A nanobody against a DUF4871 domain-containing protein

A lysine on one of the target's strands reached into the face of the nanobody, where an aspartate met its charge, a tyrosine hydrogen-bonded to it and aliphatic side chains lay against it. The target was a DUF4871 domain-containing protein from Bacillaceae. Nothing was measured in a laboratory: every structure and outcome was computed.

Target sequence: MKKRISLVIFILFFLNACTHRDEPYWGLSATFTKDGMTLYGKEDRFGMTKMNGEMDEPEFPVEKGRLYKLYFFDNSKDLTGKKYKMVGTHKDSSKTMELYQQEIMGRQSEAKFGLNQKGLWKIVILIEDEEYSSFVVEAR

Starting nanobody: EVKLVESGGGLVQPGGSLRLSCAASGSIVSFYSLGWYRQTPGKQRDLVADIINERFLVYGDSVKGRFTISRDNTKNTVYLQMNSLKPEDTAVYYCYGQLYDGVEYWGQGTQVTVSS

Structure prediction before any mutation:
């Protein structure tokens, strides 16, 4: 009885954790492919990819500023003329830094940023101060 | 009003060097992003170099290792040192700045021509 109750509680917590914004989720987000590109973000919502850097370099190199192309896939709202703000939170230090902000043009934009510590970072994309997407990447 | 004014463009032979300067009204400490883009006729402006959050240097791939961006807060000036210039570097070079609230400013542009 106790094990079955614990399993049910664990399943409910797992389901709630997948939908609850305040629960810390630090699992590294999977990449996905769209239009022949490997993207970092959330499938069907947001994607980004590095546009410059060294051969065989990680996608998020520590202490290196890079140019990223951004894609906004959600058709439910007109994003043209709006701005995004990108914020990163470093898991191990809990420090948050504003990474970039820019106008969205044609459901695309750019970002120029670097991450200053190795390890896991939660990236949050805000539009009009509301969370649009979030995902976890690794700075190396 | 924030105003960005470029100088230092000109004609140079391949393999030569130029130093661009961009004077900003007020302190450049207030810029979140301060750097350089370039444009050839019929093309979009391309990133050359940028200083983000007074810390992160970002270079376009075609100029890394040859160009160096720097800033001097005492003169409210950002610089682009361009070495080992190639004909492909021929463009109008624009100073670019973004404030912390996201407001963007562009300079008038300065012509750089690399020709044998």
């Amino acid at each position: 009885m106790k094990k079955r109750i614990s399993l049910v509680i664990f399943i409910l917590f797992f389901l709630n954790a997948c939908t609850h914004r305040d629960e810390p989720y630090w699992g590294l987000s999977a990449t996905f492919t769209k239009d022949g590109m490997t993207l970092y973000g959330k499938e069907d919502r947001f994607g980004m990819t590095k546009m410059n850097g060294e051969m065989d370099e990680p996608e998020f190199p520590v202490e290196k500023g890079r140019l990223y192309k951004l894609y906004f896939f959600d058709n439910s709202k007109d994003l043209t003329g709006k701005k995004y703000k990108m914020v990163g939170t470093h898991k191990d230090s809990s420090k948050t830094m504003e990474l970039y902000q820019q106008e969205i043009m044609g459901r695309q934009s750019e970002a120029k940023f670097g991450l200053n510590q190795k390890g896991l970072w939660k990236i949050v994309i805000l539009i009009e101060d509301e969370e649009y997407s979030s995902f976890v990447v690794e700075a190396r | 009003e924030v105003k960005l004014v470029e100088s230092g463009g000109g004609l140079v032979q391949p393999g030569g060097s130029l130093r661009l300067s961009c004077a900003a009204s007020g302190s450049i400490v207030s810029f979140y992003s301060l750097g350089w883009y370039r444009q050839t006729p019929g093309k979009q402006r391309d990133l050359v170099a940028d200083i983000i959050n007074e810390r992160f240097l970002v270079y376009g791939d075609s100029v890394k290792g040859r160009f160096t961006i720097s800033r001097d807060n005492t003169k409210n000036t950002v610089y682009l040192q361009m070495n080992s210039l190639k004909p492909e570097d021929t463009a109008v070079y624009y100073c670019y700045g973004q404030l912390y609230d996201g407001v963007e400013y562009w300079g008038q542009g300065t012509q750089v021509t690399v020709s044998s």

Numbering is sequential along each chain, not by an antibody scheme. That lysine was target K112, held by binder D50, Y37, L47 and I52. The binder's CDR2 also ran along the target's E63–G65 loop, while CDR1 and CDR3 met the stretch from E98 to Q102. Each round made substitutions in the best design so far, the incumbent, and was judged against it.

The first round modeled R55K in CDR2, which appeared to impair predicted binding. Binder R55 had formed a salt bridge with target E63, but the variant could not be placed reliably on the target. Lysine keeps the charge, so arginine's longer reach or forked hydrogen bonding may have mattered.

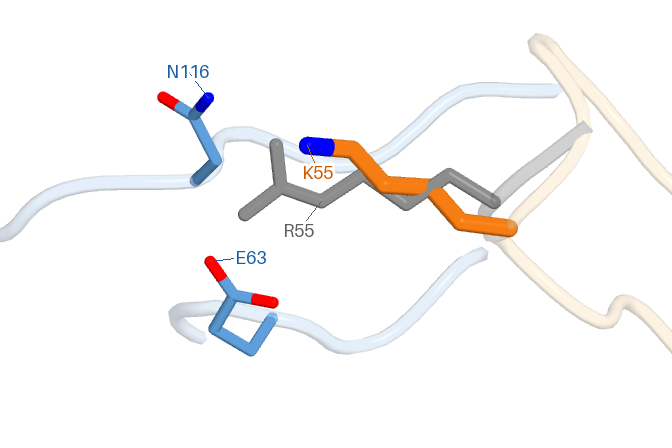
R55K near target E63 and N116, with the old side chain gray, the new one orange and target residues blue. Dashes in these pictures mark polar contacts in a single prediction; the text goes by what most predictions agree on, which may be fewer bonds.

Introduced together, Y32R+Y59W+Y100R produced a large predicted gain and became the incumbent. In CDR1, R32 traded the tyrosine's backbone hydrogen bonds for a salt bridge with target E98, still lying against target Y100. Binder W59 and R100 kept their backbone bonds to target N52 and Q101, and binder S33 gained a hydrogen bond to target K112. No single substitution could be given the credit.

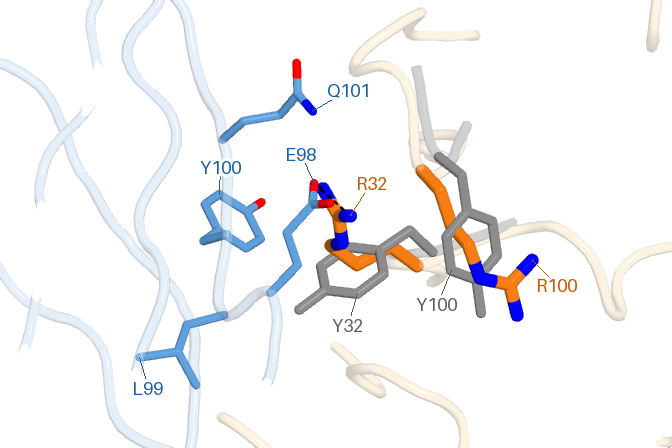
Y32R and Y100R with target E98, L99, Y100 and Q101.

When Y96S was applied at the base of CDR3, binding was expected to strengthen, and the substitution was kept. The tyrosine had only grazed target Y100, Q102 and K112, and serine made no lasting contact. Binder Q98 now settled against target Y100, so removing the ring perhaps gave its neighbors room.

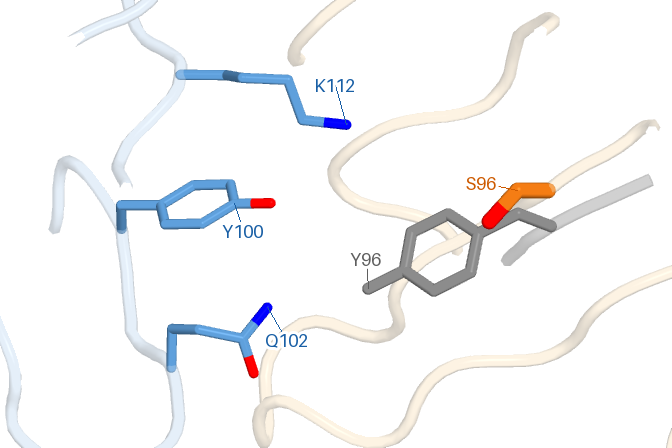
Y96S with target Y100, Q102 and K112.

With I52S engineered into CDR2, the nanobody was predicted to be a much looser partner. Isoleucine had rested on target K112 and F113. Serine instead met target Y100 and Q102 in a shifted pose that lost the bridge from binder R55 to target E63. The nonpolar bulk had probably helped seat the loop.

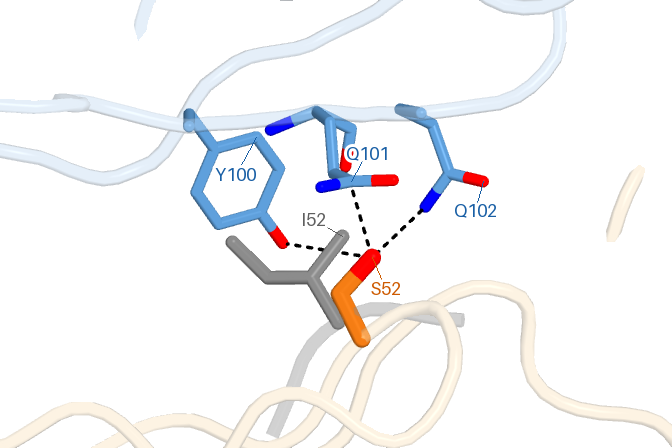
I52S with target Y100, Q101 and Q102, the old binder laid onto the new pose.

With I52V in place, the binder plausibly bound worse in the model. Valine, one carbon shorter, touched target K112 and Y100 but not F113, and the backbone bond between binder L57 and target G65 disappeared. The milder penalty suggested that nonpolar character helped but length also counted.

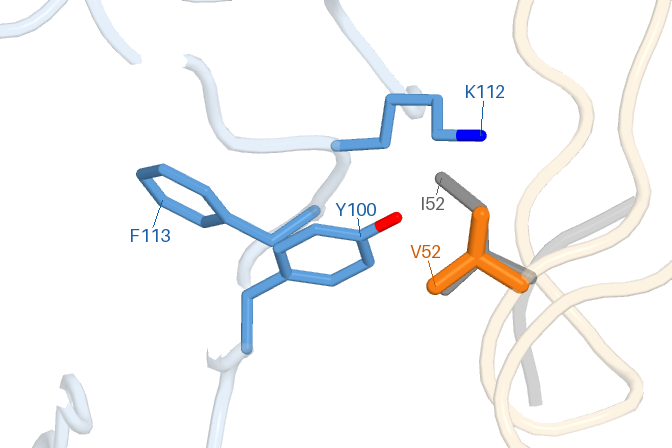
I52V with target Y100, K112 and F113.

The V58L variant was computed to be the stronger binder and became the incumbent. Valine had lain against target G65 and R66, and leucine extended that contact to L67 and K112. The longer side chain probably filled space between those strands, since lysine and arginine offer greasy stems beneath their charged tips.

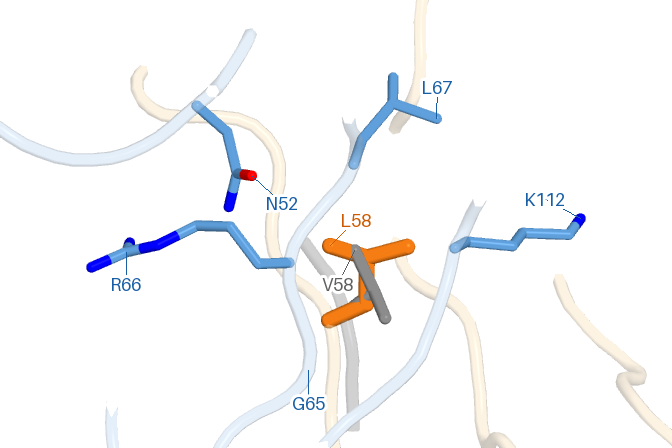
V58L with target N52, G65, R66, L67 and K112.

The next round modeled F56T, which appeared to weaken predicted binding. The CDR2 phenylalanine had spanned two stretches of the target, E63–K64 and G114–N116, whereas threonine merely brushed target K64 and G65. A small polar group evidently could not cover the same surface.

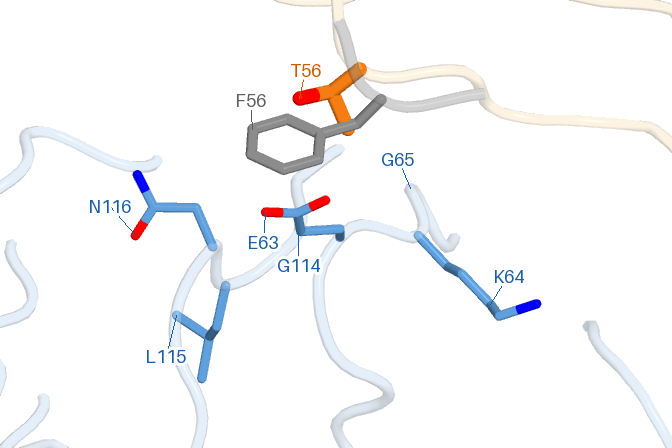
F56T with target E63, K64, G65, G114, L115 and N116.

Introduced into the incumbent, L57T+R100K+D101W produced a predicted loss. Binder T57 kept the backbone bond to target G65, and K100 gained a salt bridge to target E98. Binder W101 lay against target K83 and Q101, replacing a backbone hydrogen bond to K83. Binder D61 also came near the like-charged target E54, but the cause of the loss could not be isolated.

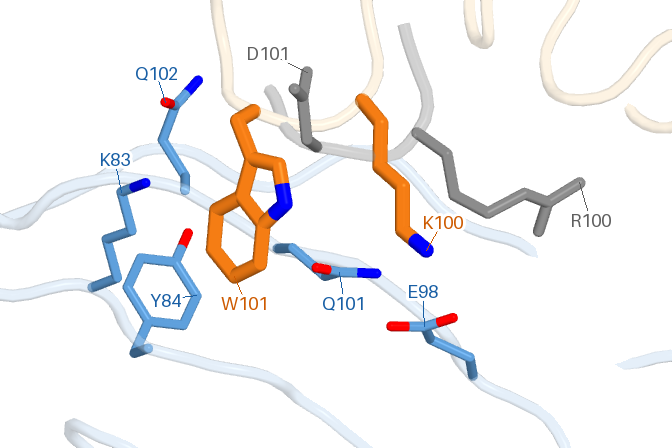
D101W and R100K with target K83, Y84, E98, Q101 and Q102.

When R32F was applied, binding was expected to persist about unchanged, and the incumbent stayed. By now binder R32 lay on target Y100 and hydrogen-bonded to the Q101 backbone, without its earlier salt bridge. Phenylalanine kept only the packing, suggesting that covering the target's ring mattered more than charge.

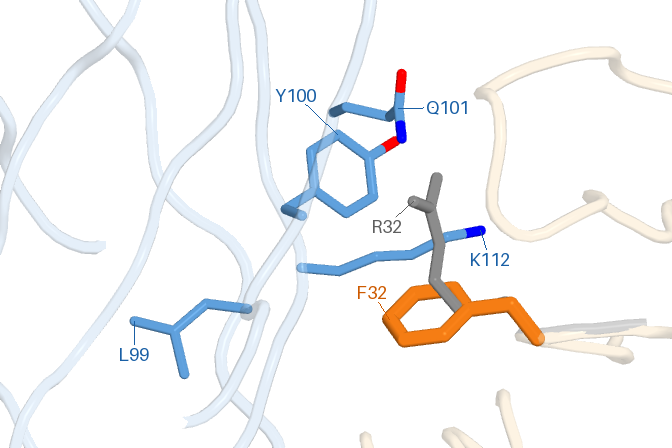
R32F with target L99, Y100, Q101 and K112.

Given F56Y, the nanobody was predicted to be a far looser partner. Tyrosine gained a hydrogen bond to target E63 and still touched G114, but lost phenylalanine's contacts with target K64, L115 and N116. Accommodating the hydroxyl may have drawn the ring out of its seat.

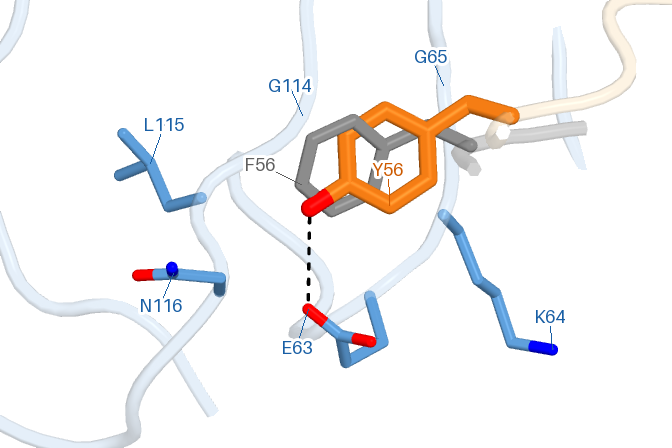
F56Y with target E63, K64, G65, G114, L115 and N116.

With S33T+L57R+L58I in place, modeled binding was much worse. Binder T33 touched target K112 without serine's hydrogen bond, R57 lost the backbone bond to target G65, and I58 no longer reached target L67. Any of these losses could have contributed.

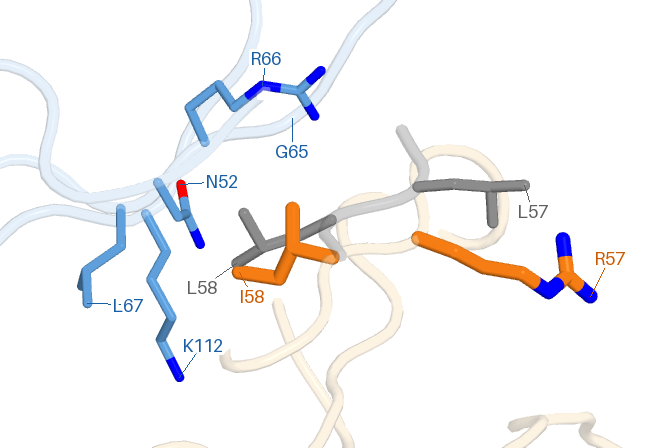
L58I and L57R with target N52, G65, R66, L67 and K112.

The R100Q variant was computed to be neither stronger nor weaker, and was not adopted. The CDR3 arginine had made only glancing contact with target E98 and Q101, and glutamine bonded through its backbone to Q101. A positive charge seemed dispensable here.

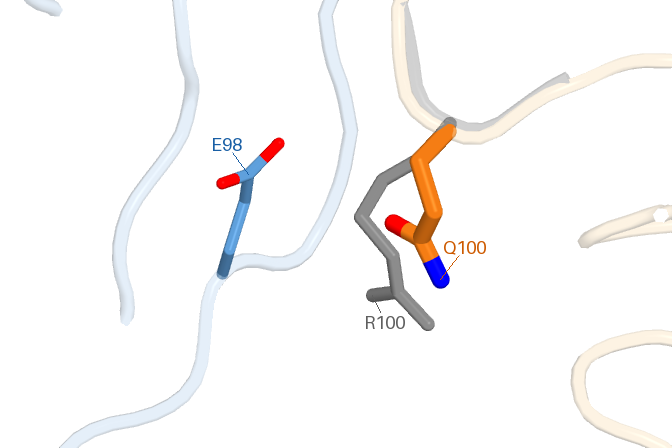
R100Q with target E98.

Another round modeled I52R, which appeared to impair predicted binding severely. Isoleucine had packed against target K112 and F113, but arginine yielded no dependable complex. A long cation beside the target's lysine would plausibly suffer both crowding and repulsion.

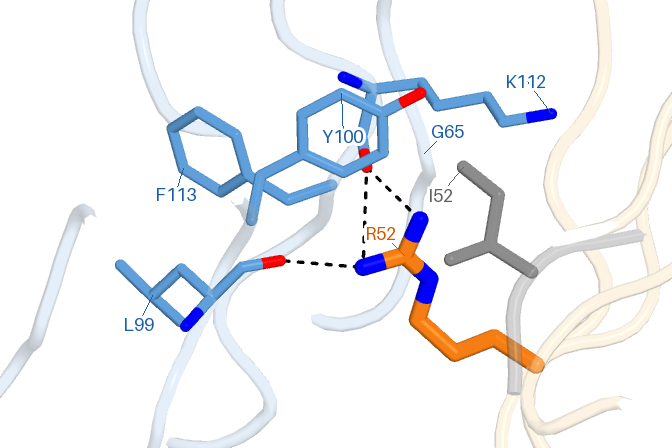
I52R with target G65, L99, Y100, K112 and F113.

Introduced into CDR2, R55F+F56W+L57F produced a large predicted loss. Binder W56 touched the same target residues as phenylalanine had, and F57 kept the backbone bond to target G65, but F55 gave up the salt bridge to target E63. That loss fitted the R55K result, although the added bulk could also have been responsible.

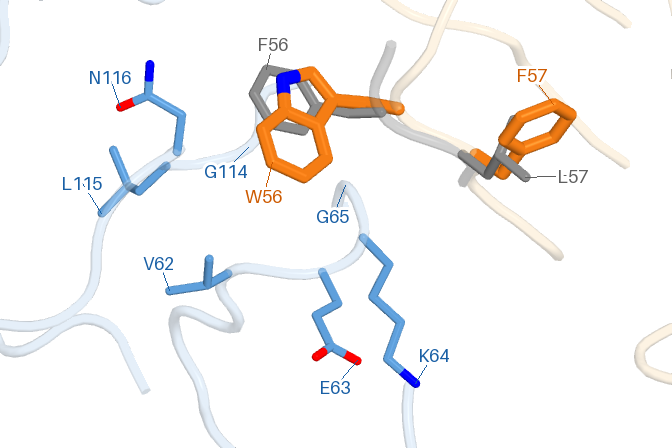
F56W and L57F with target V62, E63, K64, G65, G114, L115 and N116.

When F56K+L58I+D101T was applied, binding was expected to weaken sharply. No credible arrangement emerged, so the new contacts could not be read. The set removed the ring spanning target E63 and G114–N116 and reshaped the side chain reaching target L67, but neither change was separable from D101T near target K83.

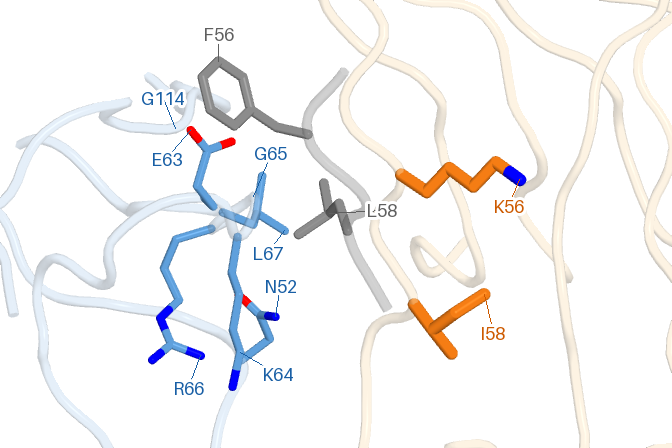
F56K and L58I with target N52, E63, K64, G65, R66, L67 and G114, the variant laid onto the earlier design's pose.

With Q98L engineered into CDR3, the nanobody was predicted to be a much looser partner. Glutamine had both packed against target Y100 and hydrogen-bonded to it, while leucine only packed. Since the two are similar in size, the amide was probably what counted.

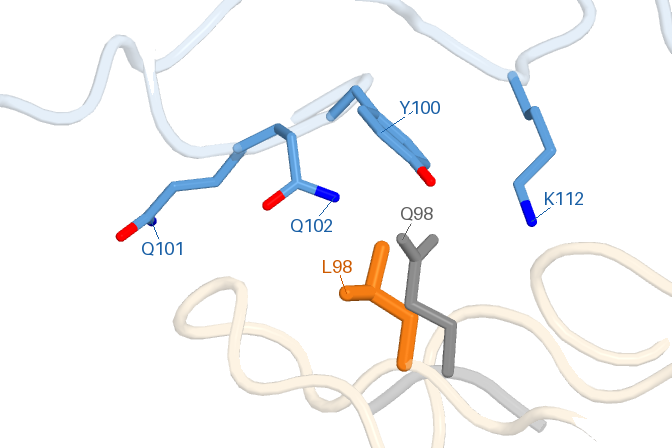
Q98L with target Y100, Q101, Q102 and K112.

With R32G+F56Y+G102R in place, the binder plausibly bound far worse in the model, and its position on the target was uncertain. The set removed the side chain covering target Y100 and enlarged a CDR3 glycine whose backbone had bonded to target Q102. F56Y alone had already been very costly, so little could be inferred about the other two.

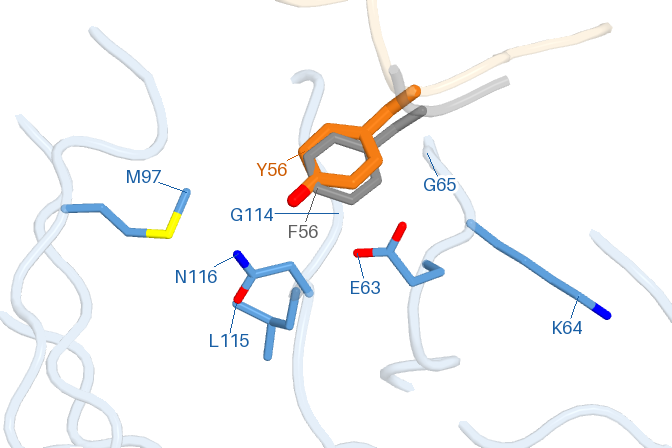
F56Y with target E63, K64, G65, M97, G114, L115 and N116.

The E104P variant was computed to be much the weaker binder. The CDR3 glutamate had scarcely met target Q102 and proline made no stable contact, so local contacts did not explain the drop. Proline may have distorted the backbone, and farther away binder L58 lost touch with target L67.

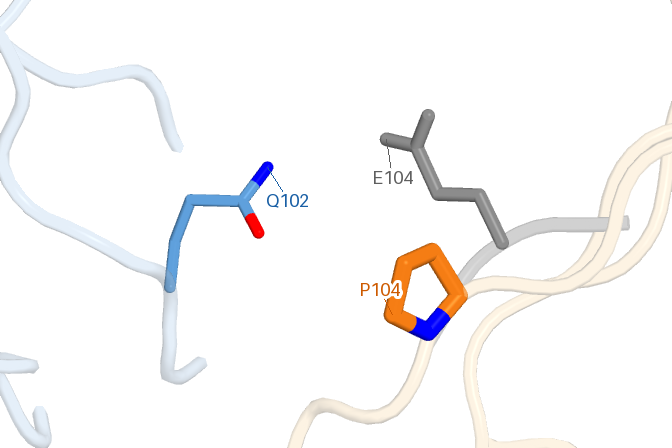
E104P with target Q102.

The best design overall carried Y32R+Y59W+Y100R, Y96S and V58L. Its interface was confidently modeled, and its predicted binding was far better than that of the starting nanobody.

Final nanobody: EVKLVESGGGLVQPGGSLRLSCAASGSIVSFRSLGWYRQTPGKQRDLVADIINERFLLWGDSVKGRFTISRDNTKNTVYLQMNSLKPEDTAVYYCSGQLRDGVEYWGQGTQVTVSS

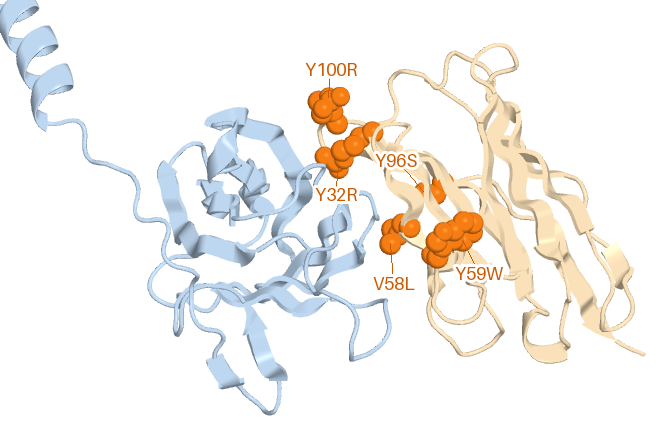
The final complex, with the target pale blue, the binder pale orange and side chains that differ from the start as orange spheres.

The predictions favored surrounding target K112 with both polar and nonpolar partners. Binder D50, Y37 and S33 supplied the salt bridge and hydrogen bonds, though none was tested alone. Isoleucine at binder position 52 covered target K112 and F113, and leucine at 58 reached from target G65 to L67. At the neighboring loops, the models preferred arginine at binder 55 for target E63 and phenylalanine at 56, with the backbone of 57 bonded to target G65. Target Y100 was best served by glutamine at binder 98 and by a large side chain at 32, either arginine or phenylalanine. Serine was preferred to tyrosine at binder 96, and binder 100 needed no charge.

The predictions argued against smaller or positively charged residues at binder 52, lysine at 55, threonine or tyrosine at 56, leucine at 98 and proline at 104. They favored close fit over extra polar bonds, since a new hydrogen bond or salt bridge repeatedly accompanied weaker modeled binding.